Mutations in a nanobody designed against a KEOPS complex Pcc1-like subunit

The target is a Pcc1-like subunit of the KEOPS complex, or possibly one domain of it. The site is a largely helical surface that mixes charged and hydrophobic side chains, and the binder is a 117-residue nanobody.

Target sequence: MTEIAVEYAAGNRLRSEAETARRLIDAYLGDRPDVDRVTLSPSGESVFCVSVEGDRIWCTDTREWIDSMEAVTAARRRLSELS

Starting nanobody: QVQLQESGGGLVQAGGSLRLSCKASGISVGFSLITWYRQAPGKERELVALIKNRSYVDTVDSVKGRFTISRDNVQNTVYLEMNNLKPEDTAVYYCNALTGRDFSVYWGQGTQVTVSS

Predicted structure:
Amino acid sequence: MTEIAVEYAAGNRLRSEAETARRLIDAYLGDRPDVDRVTLSPSGESVFCVSVEGDRIWCTDTREWIDSMEAVTAARRRLSELS
Amino acid sequence: QVQLQESGGGLVQAGGSLRLSCKASGISVGFSLITWYRQAPGKERELVALIKNRSYVDTVDSVKGRFTISRDNVQNTVYLEMNNLKPEDTAVYYCNALTGRDFSVYWGQGTQVTVSS
């Protein structure tokens, strides 16, 4: 069972963008039998990343609009590699 | 050809209601993740609501209890029912489809919602 996490800088205004990414990843991938949970993970680092089993597999520049479909696609690709 | 066409926008007074439609052709809404986004002037496009399969629906906190997303597979249409509208709901509303088969992404052209105080 795999955990997918959206890691985001806790001191910034990125929680809304992180929740958007979490919701879309969960909606698209969360009902897969190999996915345990999709969570938010606030970080002390200045990051916005998606992690699968603790490995950051997609990170983006937070100064631009964050396209959560890129996050979904990256998470899906990593799940394909694990199975 | 895949197309998403939004309709149902317009001008409404605060406290009013609108029902937006996203009619799809070339794909099935029943096999796609359908999302409503909105973009107010000068702001980034933001998630409003999503629907995937029969029982997976979700709305963001700012519209929870006021907006409802639903699907009609016969009409191949997804609806956003918007109640108790507020001036901050003023935006262009876009529907988006992420297909389950080939992961293609499609956007509609948008429909304007304007809520006057």
């Amino acid at each position: 069972m795999t955990e997918i996490a959206v890691e985001y800088a806790a001191g910034n205004r990125l929680r809304s963008e992180a929740e958007t990414a979490r919701r879309l990843i969960d909606a698209y991938l969360g009902d897969r039998p190999d996915v345990d949970r999709v969570t938010l993970s606030p970080s002390g680092e200045s990051v916005f990343c998606v992690s699968v089993e603790g490995d950051r597999i997609w990170c983006t520049d937070t100064r631009e609009w964050i396209d959560s479909m890129e996050a979904v696609t990256a998470a899906r690709r990593r799940l394909s590699e694990l199975s | 050809q895949v197309q998403l066409q939004e309709s149902g926008g317009g001008l409404v007074q605060a406290g009013g209601s609108l029902r937006l439609s996203c009619k799809a052709s070339g794909i099935s809404v029943g096999f796609s993740l359908i999302t409503w986004y909105r973009q107010a002037p000068g702001k980034e496009r933001e998630l409003v609501a999503l629907i995937k399969n029969r029982s997976y629906v979700d709305t963001v906190d700012s519209v929870k209890g006021r907006f409802t997303i639903s699907r009609d597979n016969v009409q191949n249409t997804v609806y956003l029912e918007m109640n108790n509208l507020k001036p901050e709901d003023t935006a262009v509303y876009y529907c988006n489809a992420l297909t389950g088969r080939d992961f293609s992404v499609y956007w509609g052209q948008g429909t304007q919602v304007t809520v006057s105080s």

Numbering runs sequentially along each chain and follows no antibody scheme. All structures and effects are computational predictions, and none has been confirmed by experiment. Mutations are always in the binder, and each variant is compared with its parent sequence, the best design up to that point.

Variant 1. N96M and F103E alter CDR3, where N96 rests against target M69 and F103 against target Y28 and R76. Together they are a predicted loss for binding. No reliable bound arrangement emerges, so new contacts cannot be assigned. Glutamate might pair with R76, but it gives up a hydrophobic ring beside Y28. That possible cost cannot be separated from the effect of N96M.

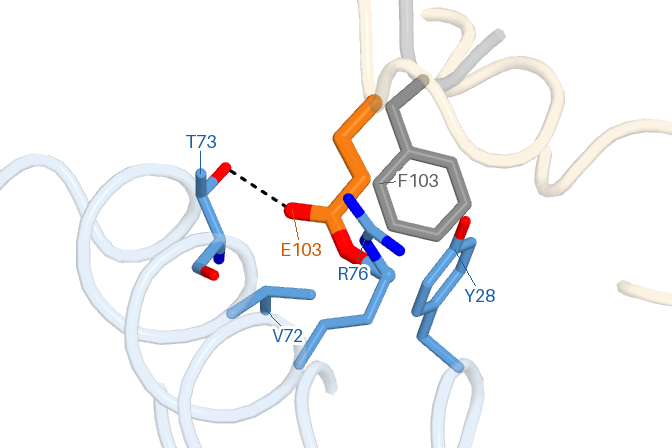
F103E near target Y28, V72, T73 and R76, with the old side chain gray, the new one orange and target residues blue. Each close-up shows one of several predicted models, with close polar atoms joined by dashes; some don't hold up in repeat predictions, and the text doesn't count them.

Variant 2. K52D is combined with F103Y. In CDR2, K52 lies against target Y28, hydrogen-bonds to the target backbone at A27 and Y28, and forms a salt bridge with target D31; F103 contacts target Y28 and R76. Where these mutations are made, predicted affinity falls steeply. The binder's placement becomes uncertain. Aspartate cannot donate lysine's hydrogen bonds and may repel D31, although the added hydroxyl at 103 could also contribute.

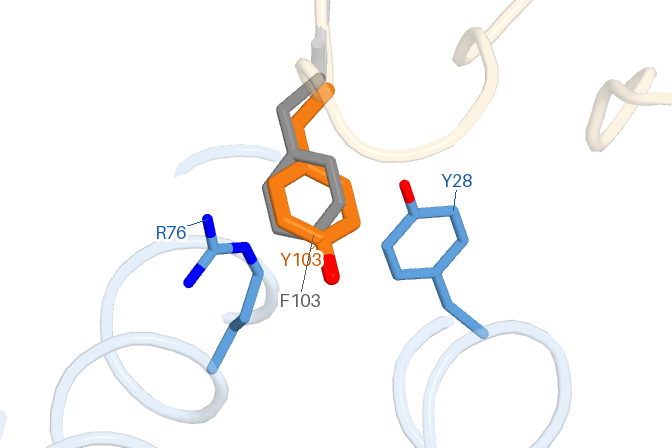
F103Y beside target Y28 and R76, with the variant laid onto the earlier design's pose.

Variant 3. Y56F and L98F introduce phenylalanines into CDR2 and CDR3. Y56 lies against target D26 and A27, hydrogen-bonding to D26 and the A27 backbone, while L98 contacts target Y28, M69 and V72. As far as binding the target goes, the pair is predicted to be detrimental. The complex is not dependably modelled. Losing the hydroxyl at 56, crowding the space around 98, or both could be responsible.

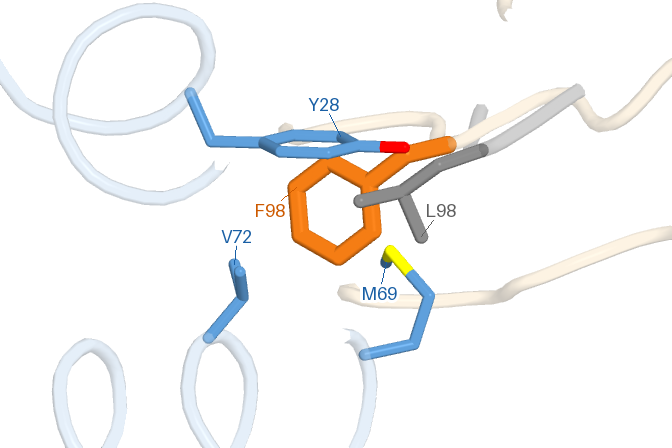
L98F with target Y28, M69 and V72.

Variant 4. T59Q changes a CDR2 residue whose backbone hydrogen-bonds to target R23, and L98N replaces the leucine lying against target Y28, M69 and V72. The calculation makes this a loss for binding. Again, no trustworthy pose results. Asparagine may place a polar amide among hydrophobic groups that cannot satisfy it, but its effect is not isolated from that of T59Q.

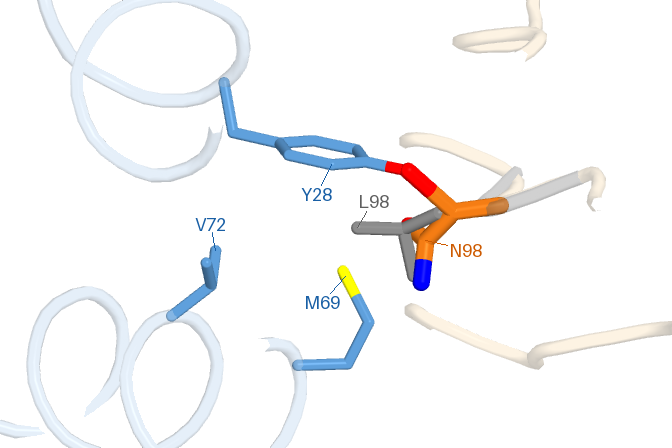
L98N with target Y28, M69 and V72.

Variant 5. Y56R replaces the tyrosine bonded to target D26 and A27, and R101E reverses the charge of a CDR3 residue with no persistent target contact. With both in place, modelled affinity climbs. R56 lies along target D26, A27 and D31 and forms salt bridges with both aspartates, while binder K52 gives up its bonds to D31 and the A27 backbone. E101 makes no lasting contact. A long cationic side chain spanning the acidic patch is the likelier explanation, though R101E may contribute indirectly. Both mutations enter the parent sequence.

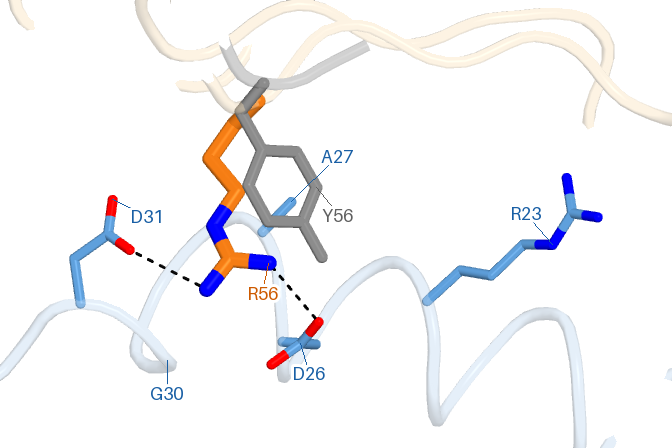
Y56R among target R23, D26, A27, G30 and D31.

Variant 6. N53T and R56Y alter CDR2, where N53 hydrogen-bonds to target D31 and R56 bridges target D26 and D31. For binding, the combination is computed to be detrimental. Neither T53 nor Y56 keeps a stable target contact. Binder K52 recovers its salt bridge with D31, which apparently does not make up for the lost interactions with the acidic patch. The parent sequence is kept.

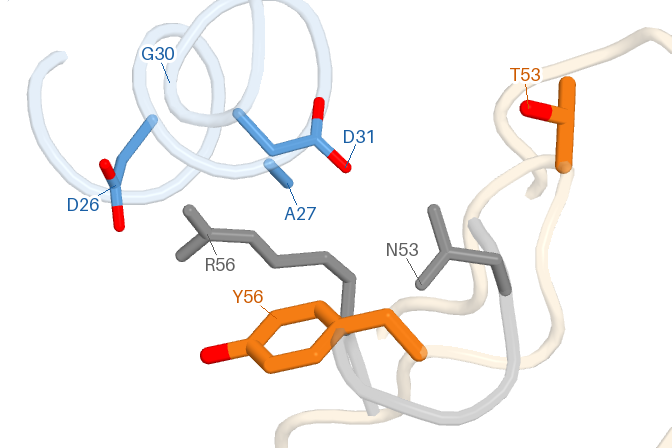
R56Y and N53T near target D26, A27, G30 and D31.

Variant 7. L33S shortens a CDR1 residue that contacts target Y28, and L98F enlarges the leucine next to target M69 and V72. By prediction, this is a large loss for binding. No well-defined complex is obtained. Serine may leave Y28 poorly covered, and phenylalanine may fit badly at 98. L98F also appears in variant 3, but neither variant tests it alone.

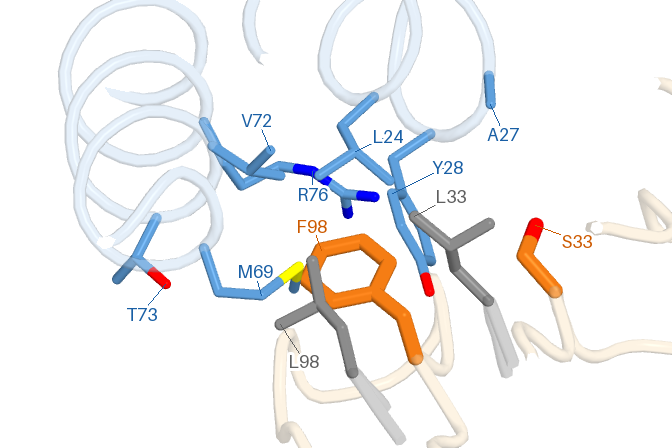
L98F and L33S with target L24, A27, Y28, M69, V72, T73 and R76.

Variant 8. L50E and K52M both fall in CDR2. L50 sits against target R23 and A27, and K52 now simply rests on target Y28. Where this pair is introduced, expected affinity drops sharply. The model offers no dependable docking. Although glutamate could in principle pair with R23, burying its charge against A27 may be costly; the part played by M52 is unresolved.

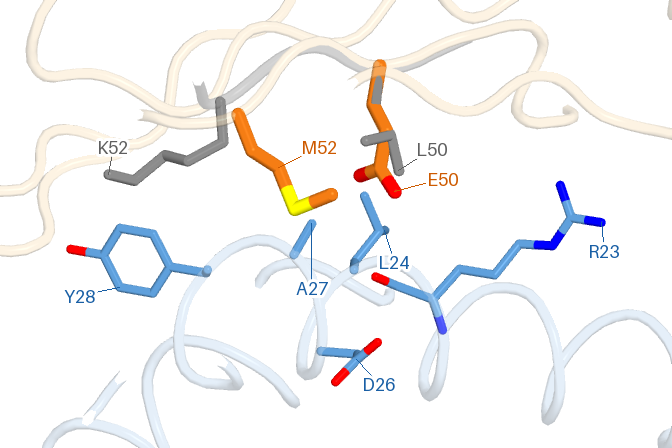
L50E and K52M near target R23, L24, D26, A27 and Y28, with the variant laid onto the earlier design's pose.

Variant 9. T99E changes a CDR3 residue whose backbone hydrogen-bonds to target Y28. As far as predicted binding goes, it is strongly detrimental. E99 only grazes Y28 and the backbone bond is gone, although binder K52 gains hydrogen bonds to the target backbone at A27 and Y28. The longer, charged side chain may disturb the loop, but the contacts alone do not explain so large an effect.

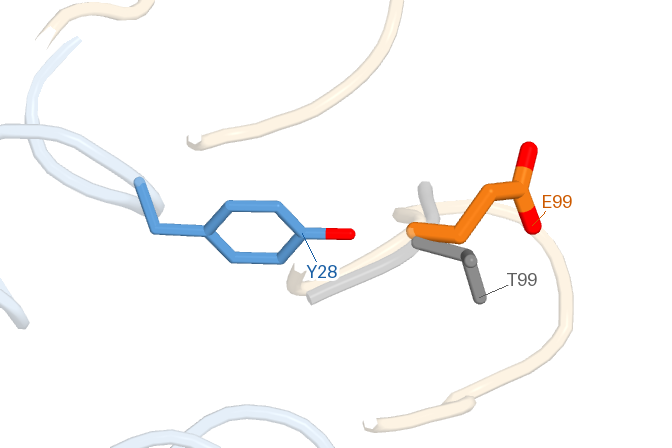
T99E beside target Y28.

Variant 10. F103L replaces a CDR3 ring that, in the current parent sequence, contacts only target R76. The modelled result is a gain for binding. L103 keeps that contact and also reaches target Y28. Because this mutation is made alone, the gain belongs to it; a smaller, branched hydrophobic side chain probably fits better between the tyrosine ring and the arginine's aliphatic stem. F103L is carried forward.

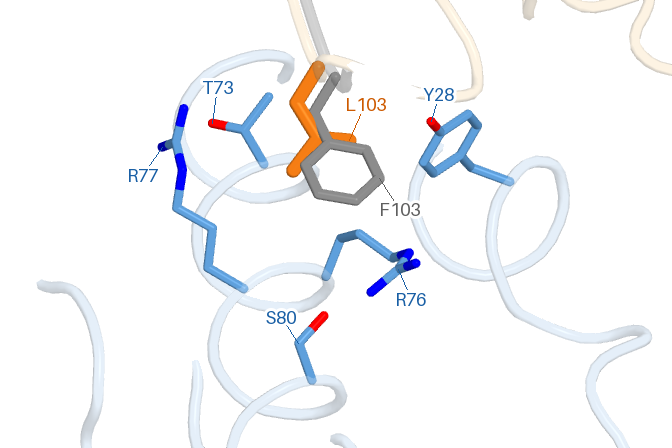
F103L among target Y28, T73, R76, R77 and S80.

Variant 11. K52T shortens the lysine resting on target Y28, and V105Q changes a CDR3 valine that contacts target M69. Where both are made, computed affinity rises. T52 settles against target A27, and Q105 stays on M69. Elsewhere, binder L33 reaches M69, binder D58 lies against target R23, and R56 gains a hydrogen bond to the target D26 backbone. Binder T99, G100 and L103 lose interactions with Y28. A compact residue at 52 may let CDR2 sit closer, though the credit cannot be divided. Both mutations are retained.

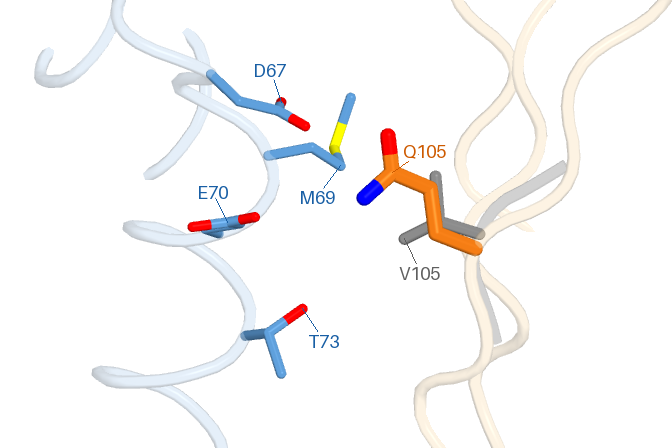
V105Q near target D67, M69, E70 and T73.

Variant 12. R56Y is paired with T99I. R56 forms salt bridges with target D26 and D31 and a hydrogen bond to the D26 backbone, whereas T99 now only brushes target Y28. In terms of binding, the pair is predicted to be severely detrimental. Y56 keeps only a contact with target A27, and I99 remains marginal. Binder R54 picks up a salt bridge with D31, seemingly an inadequate replacement. As in variant 6, losing R56 is the plausible cause, though it is not isolated.

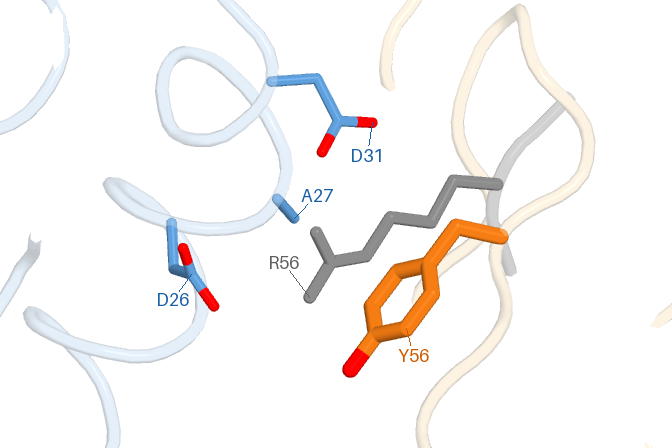
R56Y with target D26, A27 and D31.

Variant 13. F31I changes a CDR1 residue without regular target contact, and L98G removes the side chain lying against target M69 and V72. The prediction is a gain for binding. I31 makes no consistent contact and G98 scarcely meets target Y28, but the interface shifts. Binder L33 gains target A27, L103 regains Y28, and the E101 backbone hydrogen-bonds to target R76. Binder L33 and T35 leave M69, and framework E44 leaves target W65. Glycine may give CDR3 the room or flexibility to settle differently, although F31I could also contribute. Both pass into the parent sequence.

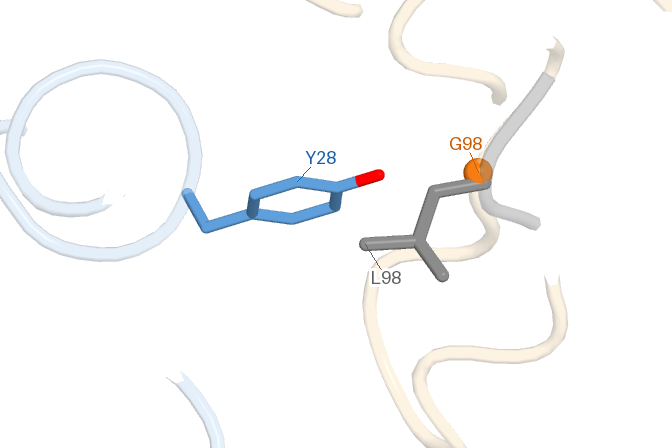
L98G near target Y28, with the old binder laid onto the new pose.

Variant 14. G98L and G100H add side chains to CDR3, where G98 skims target Y28 and the G100 backbone hydrogen-bonds to target R76. With these mutations, predicted affinity falls a long way. L98 contacts target Y28, M69 and V72, and H100 lies against Y28 in place of bonding to R76. Framework E44 and R45 return to target W65, while binder L33 and L47 lose target A27 and L24, respectively. The added bulk seems to push the binder toward its earlier placement. The parent sequence stands.

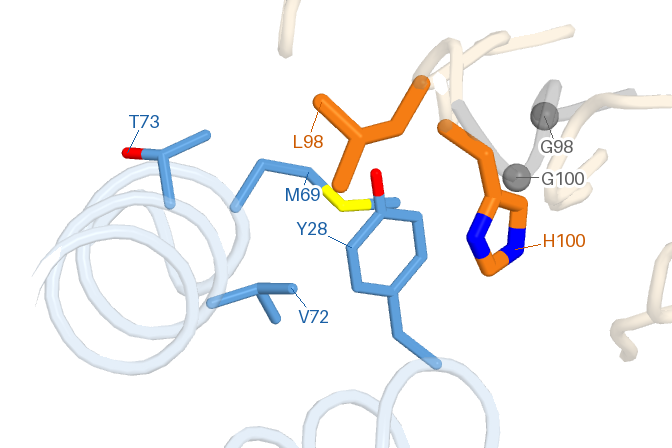
G98L and G100H with target Y28, M69, V72 and T73.

Variant 15. G98A and G100R replace the same glycines, one at the edge of target Y28 and the other bonded to target R76. As far as binding goes, the model finds them highly detrimental. A98 contacts Y28, and R100 hydrogen-bonds to the target backbone at A27 and Y28, with the R76 bond lost. Binder V60 leaves target R23, L103 leaves target V72, and E44 again meets target W65. The loop probably needs glycine at one or both positions, but variants 14 and 15 cannot say which.

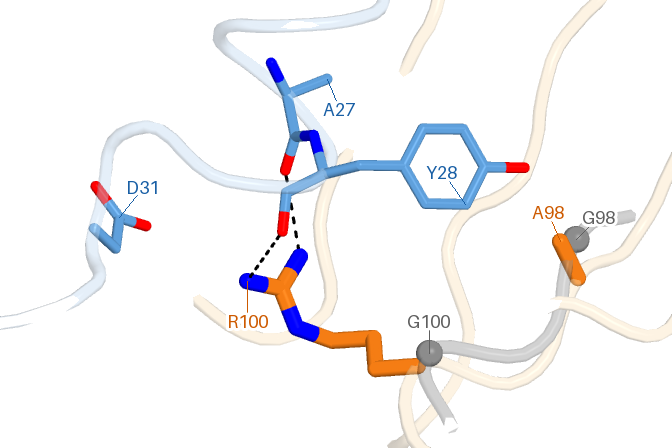
G100R and G98A near target A27, Y28 and D31.

Variant 16. T59V alters a residue in glancing contact with target R23, and L103W enlarges the leucine lying against target Y28, V72, T73 and R76. By prediction, the pair is a non-event for binding. V59 remains peripheral. W103 keeps Y28, V72 and R76, adds target L29 and M69, and loses T73. The surface appears to tolerate a larger hydrophobic group without rewarding it, unless the two mutations offset each other. Neither is adopted.

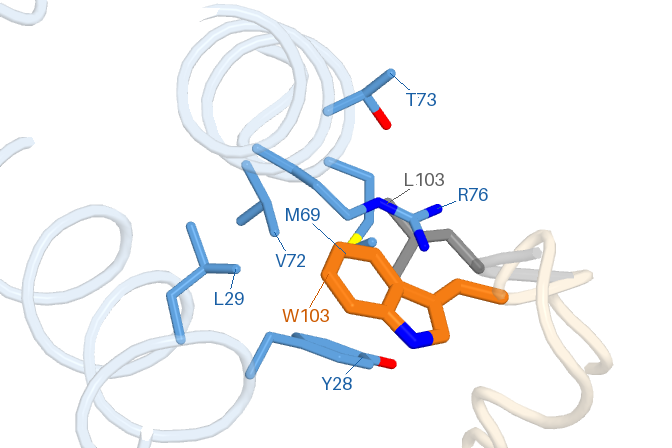
L103W among target Y28, L29, M69, V72, T73 and R76.

The best design overall is variant 13, which carries F31I, K52T, Y56R, L98G, R101E, F103L and V105Q. It is predicted to bind far better than the starting nanobody, with a well-defined modelled interface.

Final sequence: QVQLQESGGGLVQAGGSLRLSCKASGISVGISLITWYRQAPGKERELVALITNRSRVDTVDSVKGRFTISRDNVQNTVYLEMNNLKPEDTAVYYCNAGTGEDLSQYWGQGTQVTVSS

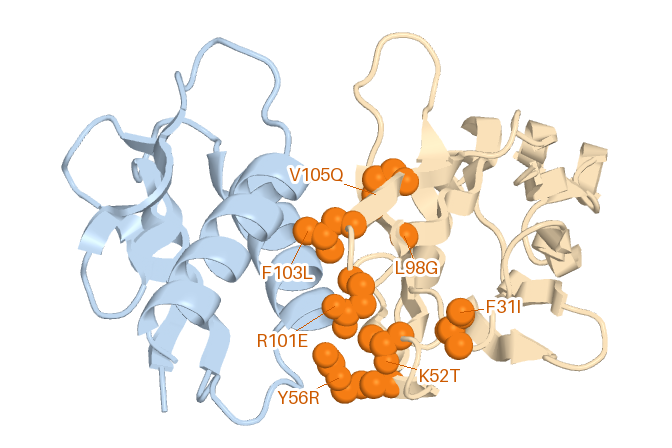
The final complex, with the target pale blue, the binder pale orange and side chains that differ from the start shown as orange spheres.

For this target, the predictions favor charge pairing around a hydrophobic center. Binder R56 supplies a long cationic side chain for target D26 and D31, while binder D58 and D61 pair with target R23, which V60 also contacts. Binder L33, L50 and a compact T52 cover target A27, with L33 extending to Y28, and framework L47 lies against target T20 and L24.

In CDR3, the predictions favor a hydrophobic residue at 103 against target Y28, V72, T73 and R76, with leucine preferred to phenylalanine and no evident advantage in tryptophan. Binder Q105 hydrogen-bonds to Y28 and contacts target M69. Glycines at 98 and 100 accompany a loop placement in which the backbone of G100 and E101 bonds to R76.

The predictions disfavor glutamate at binder position 99. Less certainly, because the changes came in pairs, they disfavor giving up R56, adding side chains at 98 and 100, and placing serine at 33 or acidic residues at 50, 52 or 103. Added contacts do not by themselves ensure better predicted binding.